The binder covered a surface of the Aspergillus NadR/Ttd14 AAA domain-containing protein that centred on an extended loop. On one side of the loop lay a helix bearing arginines, and on the other a helix near the C-terminus that mixed nonpolar and charged side chains.

Target sequence: MSTPNQPRNIYLVGAHCTGKTTLVEGLRAHLSTNLVSELYGENAECPAIVDELVRNIMRTDGFTASDVRLPSKGLELQKRTILAQHQAEVNLGNKWFISDRSGIDPIVYAEVVLGRPEAEKLAEMKEWHVLREKMKKAYVIVCEPENASWLSTDRVRMACNDVEEWRSIARAFRTALQSHGIPYVTIPARVEDLGQGMQFVEELLRSSATSGMF

The starting design was a two-helix minibinder of 65 residues: SREQAEADLERLMELSVEKDYYLDLVEDAERAAEGAEAYKREYERVSNQLDDLYEEVKERNRRAR

The predicted pose of the binder on its target:
Amino acid sequence: MSTPNQPRNIYLVGAHCTGKTTLVEGLRAHLSTNLVSELYGENAECPAIVDELVRNIMRTDGFTASDVRLPSKGLELQKRTILAQHQAEVNLGNKWFISDRSGIDPIVYAEVVLGRPEAEKLAEMKEWHVLREKMKKAYVIVCEPENASWLSTDRVRMACNDVEEWRSIARAFRTALQSHGIPYVTIPARVEDLGQGMQFVEELLRSSATSGMF
Amino acid sequence: SREQAEADLERLMELSVEKDYYLDLVEDAERAAEGAEAYKREYERVSNQLDDLYEEVKERNRRAR
């Protein structure tokens, strides 16, 4: 369980177009200095934000969208994404953070797009084992297709163009989290807009704030 | 209390996994064009339990302020 008085890191995971980035952007503003001070005390820092890394890697390293599906290039892309996530989290030291995606996301996408052998290669990386242990001590929040409509209508329309793959990826996230022993929460069905989504995250944080004060 | 907060989180995680278990069964049954209705009822039951627990978490947080 958690050590006393340390905020849990937060990972938002799930298939593309489920509203993760919208929620992270909302949380960036919502978790103000005032709110963080209320939750964790006047000396508490706002969480760092780890943005989704794969797009930047594709741009800087010259991967195209079609490369994602190529066995060699696709695997290399996902490997670099795990390494980048690991480095980004290491660079934060003991600062707590909210991450748009996680180390499991490349593994899930590799399994669905490339196949299980490629996902297993990624799962053997020592960097993944470090990331997995950190995720097991965090809030891992799964953004599901069923909840996506309230986060972004434009993104939902785009995802519906390939609904079967989209749902396959979402299911692969659920399977991978369970098989890697990573506890997670899903967003409650009664959460029906961005404000309520941010409140859900806030309430998790309040629940973990010091119990001795209450 | 800290013990209650930890118990709430553990239960939210358990309900999340159980909810997803039935979601997977619903999806499998719909793909096979058979038998989804009972799994949908179980999915909805577990989803309601998760939602109700979340309301309790919010109330406990409110009282702790």

Its first helix ran along target P183 to T186 in the loop and presented acidic side chains to target R171 and R174. Its second helix covered target P188 to R190 and continued past target F200, E203 and R206. Each mutant was compared with the parent, meaning the best design up to that point. All structures and outcomes were computed predictions, and none was confirmed by experiment.

## Mutant 1: positions 12, 17 and 52

L12M+V17T+D52F underperformed the parent by a wide margin in silico. In the parent's first helix, L12 had grazed target V185 and L204, and V17 had rested on target Y184. In the second, D52 had formed a salt bridge with target R190. The replacements made a nonpolar contact more polar and removed a charge, but the mutant could not be placed reliably on the target, so the cause remained open.

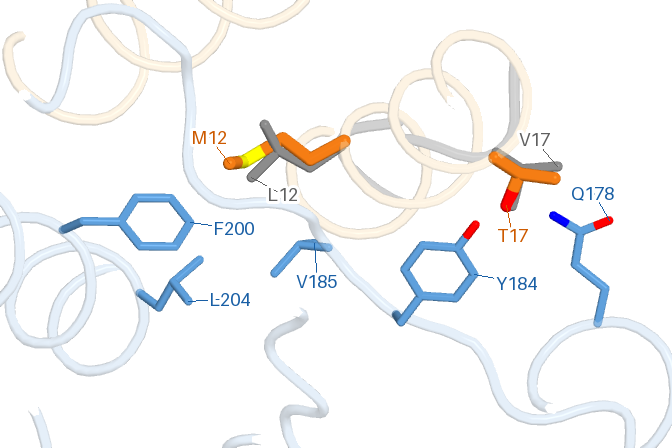
L12M and V17T are shown near target Y184, V185, F200 and L204, with old side chains in gray, new ones in orange and target residues in blue. The close-ups each come from a single predicted structure, whose polar contacts are dashed; the text goes by what most predictions agree on, which may be fewer bonds.

## Mutant 2: positions 1, 54 and 57

With S1Q+Y54V+V57T, computed binding fell steeply, and no dependable complex emerged. Binder S1 and V57 had been marginal to the interface, whereas Y54 had lain against target P188, F200 and E203 and hydrogen-bonded to the F200 backbone. Valine has neither the reach nor the hydroxyl for that role, making Y54V the likeliest cause.

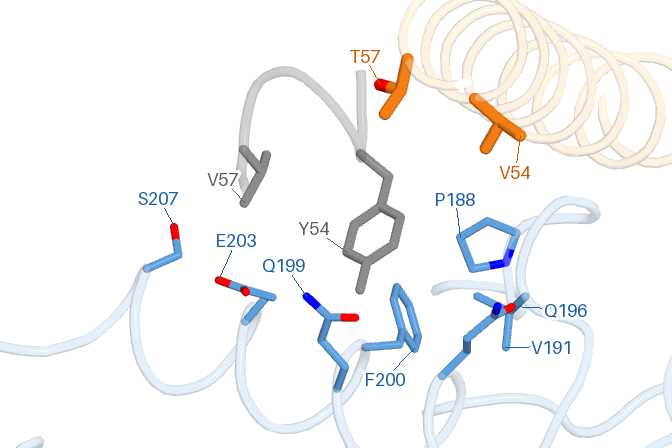
Y54V and V57T are overlaid on the parent's pose beside target P188, F200, E203 and S207.

## Mutant 3: positions 9 and 12

L9F+L12Y left computed binding essentially unchanged, and the parent was retained. Binder F9 leaned on target Y139 as the leucine had. Binder Y12 reached target V185, P188 and F200 and hydrogen-bonded to the T186 backbone, while binder S16 lost its contact with target Y184. The added contacts brought no evident net benefit.

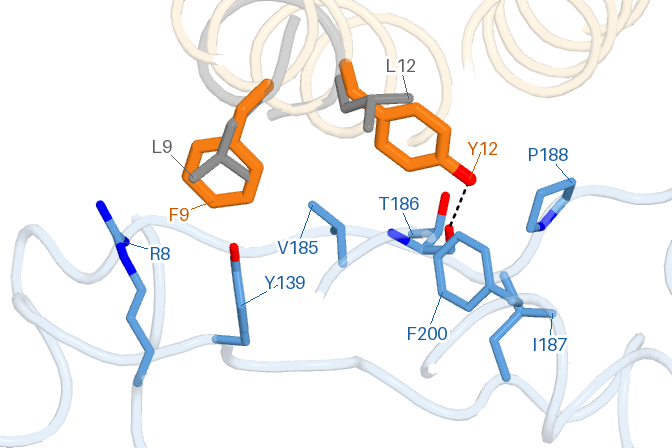
L12Y and L9F appear with target Y139, V185, T186, P188 and F200.

## Mutant 4: positions 54 and 58

Y54E+K58Y was far less likely to bind, by the model, which found no convincing placement for it. Both original second-helix residues had touched target E203. The pair of replacements put a carboxylate where a ring had been and removed a neighbouring positive charge, plausibly costing contact with target F200 and repelling E203.

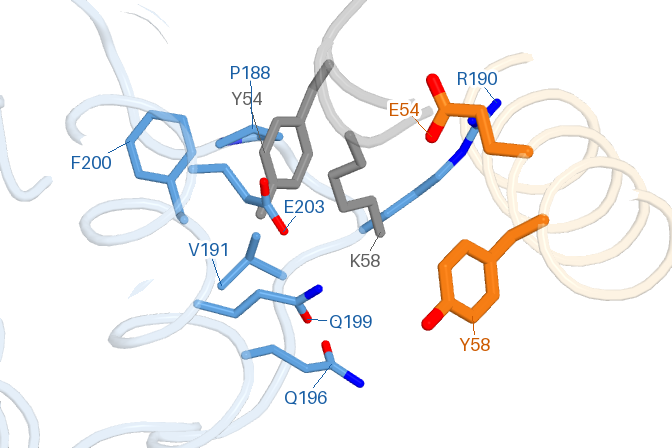
Y54E and K58Y are superimposed on the parent's pose near target P188, F200 and E203.

## Mutant 5: positions 47, 51 and 60

S47D+D51Y+R60K greatly outperformed the parent in silico and took its place. On the second helix, S47 had only brushed target A189, but D47 sat against P188 and A189 and hydrogen-bonded to the A189 backbone, as binder D51 had previously done. The new Y51 lay across target P188, R190 and V191. Position 60 made no lasting contact before or after.

Elsewhere, binder K19 gained hydrogen bonds to target T186 and the I187 backbone, while binder Y54 lost contact with target P188. The salt bridges from binder positions 51 and 52 to target R190 disappeared. A closer fit to the loop seemed to outweigh these ion pairs, which often contribute little when exposed to water, although no replacement was tested alone.

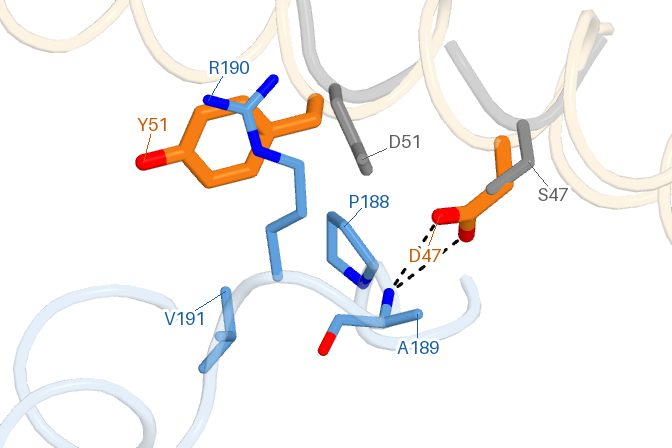
D51Y and S47D are shown along target P188, A189, R190 and V191.

## Mutant 6: positions 1 and 23

S1Q+L23R sent computed binding sharply down and left the binding mode unresolved. The binder's terminal S1 had scarcely met target S211, but L23, on the first helix, had nestled against target E146 and R174. An arginine there might have paired with the glutamate, yet its length and its charge beside R174 may have counted for more.

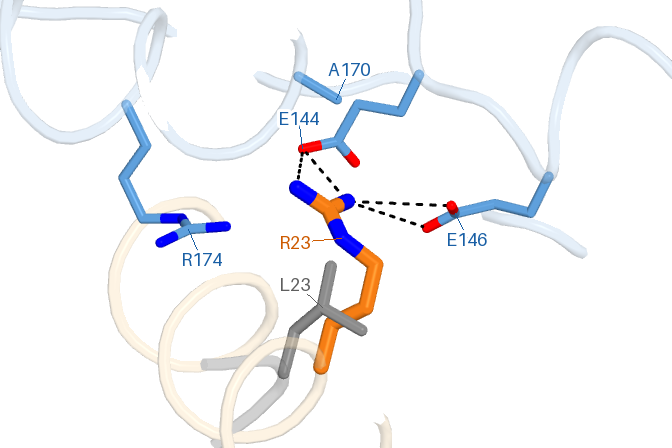
L23R is drawn with target E144, E146, A170 and R174.

## Mutant 7: positions 12 and 61

L12M+N61Y was more likely to bind, by the model, and became the parent. Where leucine had made only glancing contact, the flexible M12 settled on target F200 and L204, a nonpolar patch suited to methionine. Binder Y61 still touched target S207 but gave up the asparagine's hydrogen bonds to E203 and its contact with R206. Binder R65 also lost a salt bridge to target E202. The contacts thus suggested L12M as the helpful change, and cast suspicion on its companions in mutant 1.

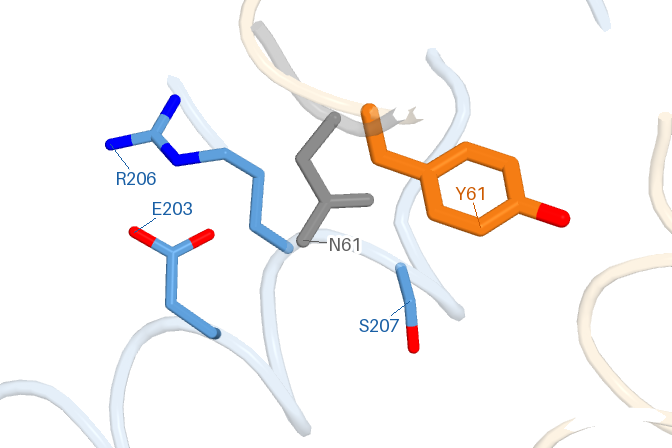
N61Y appears beside target E203, R206 and S207.

## Mutant 8: positions 16, 19 and 24

For S16F+K19V+D24Q, computed binding dropped far below the parent's, with no credible complex. On the first helix, S16 and K19 had both hydrogen-bonded to target T186, and D24 had formed salt bridges with target R171 and R174. Phenylalanine and valine side chains cannot supply those hydrogen bonds, and glutamine lacks the charge, so any of the three could have contributed.

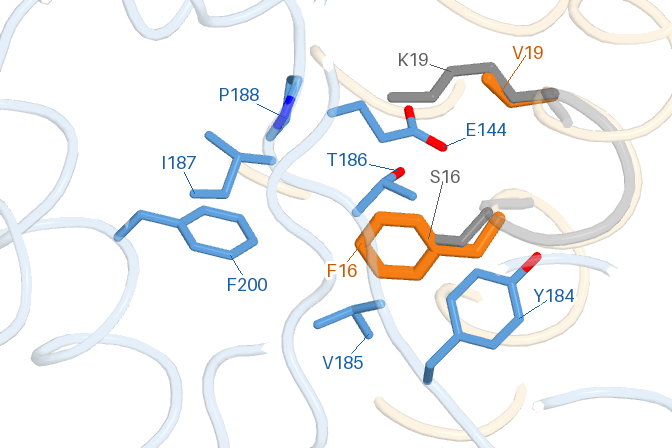
S16F and K19V are laid onto the parent's pose along target Y184, V185, T186 and I187.

## Mutant 9: positions 23 and 50

L23I+L50I heavily underperformed in silico. Binder I23 kept target R174 but lost E146, and I50 met target P188 just as leucine had. Binder M12 also slipped off target L204, and binder E27 lost a salt bridge to target R167. Isoleucine branches nearer the backbone and favors helices less, which may have disturbed the fit, but these modest contact changes did not fully explain so large a fall.

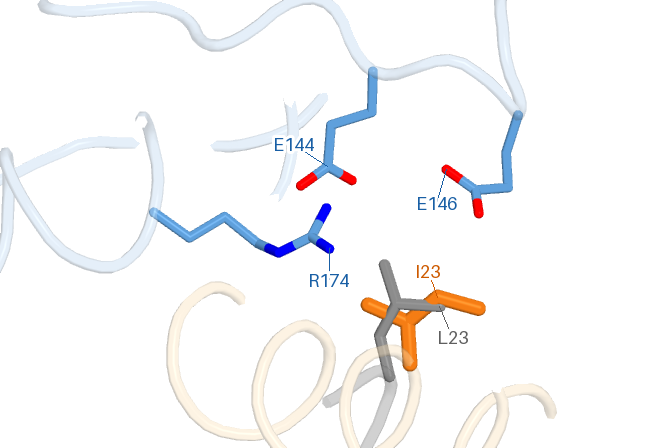
L23I is shown with target E144, E146 and R174.

## Mutant 10: positions 3 and 61

With E3R+Y61N, computed binding went up, and both replacements were carried forward. The restored N61 regained hydrogen bonds to the side chain and backbone of target E203 and touched R206, whereas tyrosine had rested only on S207. Binder position 3 had no stable target contact in either form. The recovered hydrogen bonds offered the simpler explanation, though a longer-range effect of the charge reversal could not be excluded.

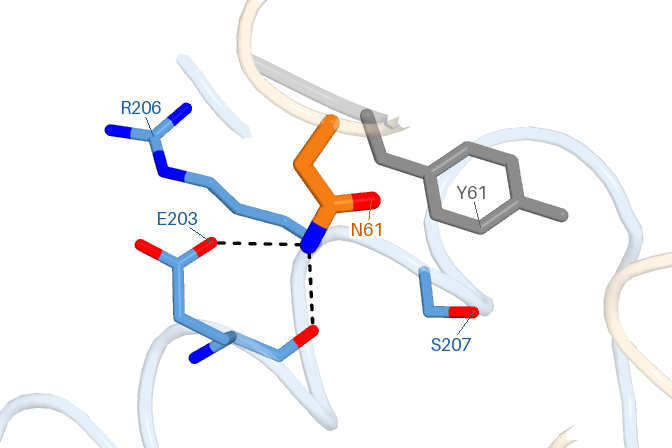
Y61N is drawn next to target E203, R206 and S207.

## Mutant 11: positions 19, 31 and 50

The model rated K19S+R31K+L50R much less likely to bind and could not settle on a complex. Binder K19 had hydrogen-bonded to target T186 and I187, binder R31 had paired with target E164, and binder L50 had covered target P188. Lysine preserved the charge at position 31, but serine was probably too short to reach the loop, and arginine brought a charge to a nonpolar contact.

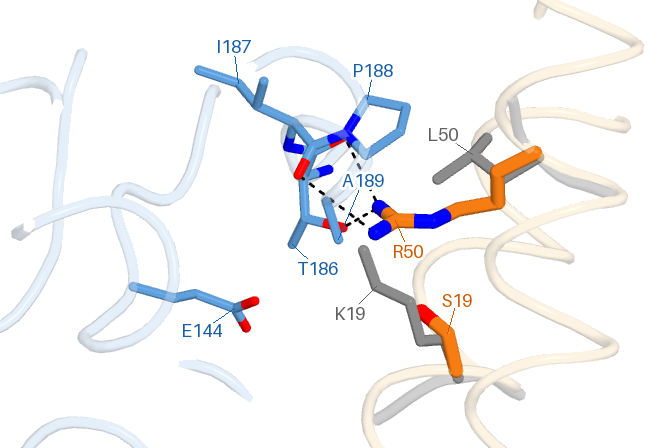
L50R and K19S appear near target T186, I187, P188 and A189.

## Mutant 12: positions 20, 38 and 51

D20S+A38D+Y51E fell well short of the parent in silico, a large loss that left no reliable structure. Despite lying near the like-charged target E144, binder D20 had contacted target R174 and hydrogen-bonded to Y184, which serine might not reach. Y51E removed the ring spanning target P188, R190 and V191. Binder A38 had lain outside the interface, though aspartate could have destabilized its helix.

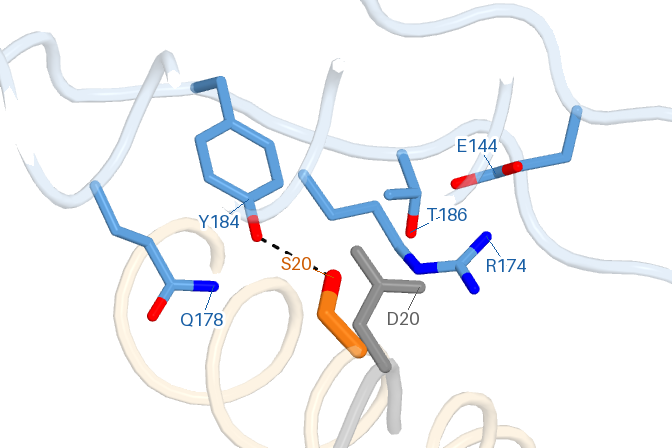
D20S is shown among target E144, R174, Q178 and Y184.

## Mutant 13: positions 23 and 50

L23N+L50F lowered computed binding drastically, and its position on the target was uncertain. Asparagine offered less nonpolar surface to the side-chain stems of target E146 and R174, while phenylalanine may have been too bulky over target P188. Together with the isoleucine and arginine mutants, this suggested that leucine's particular shape mattered at one or both sites.

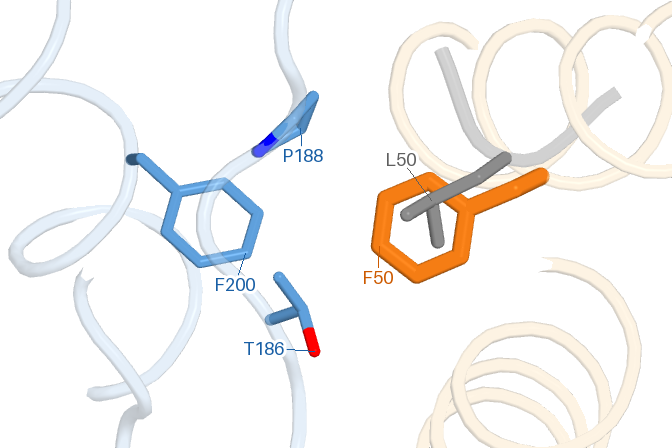
L50F is drawn with target T186, P188 and F200.

## Mutant 14: positions 5, 47 and 58

A5V+D47Y+K58R made binding far less likely, by the model, and yielded no trustworthy arrangement. Binder A5 had skimmed target S207 and binder K58 had touched target E203, and both replacements were fairly conservative. D47Y was the stronger suspect, since it put a large ring where a compact side chain had hydrogen-bonded to the backbone of target A189.

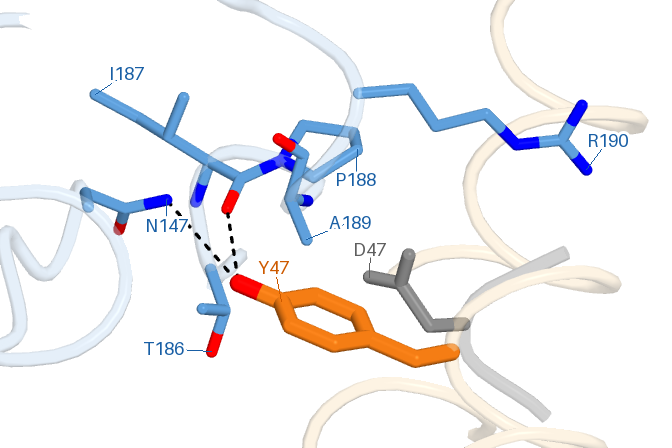
D47Y appears beside target I187, P188, A189 and R190.

## Mutant 15: positions 47 and 50

D47N+L50E underperformed severely in silico, with no well-defined complex. Both original residues had bordered target P188. Asparagine kept the size of binder D47 but may have been a weaker partner for the target A189 backbone, and glutamate at position 50 would have pressed a charge against the proline ring. The two effects could not be separated.

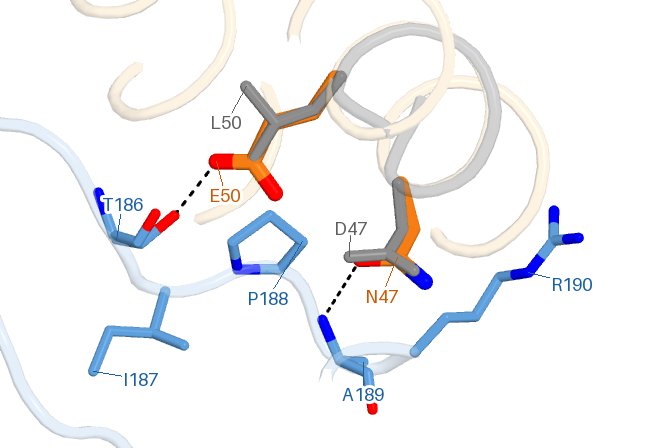
D47N and L50E are shown along the target loop from T186 to R190.

## The design and its target

The best design was mutant 10, which carried E3R+L12M+S47D+D51Y+R60K relative to the start. It far outperformed the starting design in silico, and its interface was predicted with confidence.

Final sequence: SRRQAEADLERMMELSVEKDYYLDLVEDAERAAEGAEAYKREYERVDNQLYDLYEEVKEKNRRAR

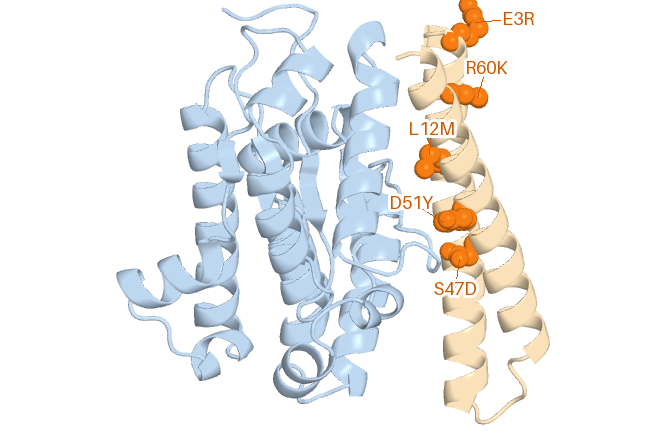
The final complex is shown with the target in pale blue, the binder in pale orange and the side chains that differ from the start as orange spheres.

The predictions favored a binder that followed the target loop closely, with S16 and K19 hydrogen-bonding around target T186, a compact aspartate at position 47 meeting the target A189 backbone, and L50 and an aromatic Y51 covering target P188. Along the target's C-terminal helix, they favored a flexible nonpolar M12 and the ring of Y54 against target F200, and a polar N61 at target E203. On the opposite flank, the preferred designs kept acidic residues at positions 24, 27 and 28 facing target R171 and R174, with D20 and L23 alongside.

Because every mutant combined replacements, these assignments remained inferences. The predictions disfavored mutants that removed the rings at binder positions 51 or 54, put bulk at 16 or 47, shortened K19, or exchanged the leucines at 23 and 50, even for isoleucine.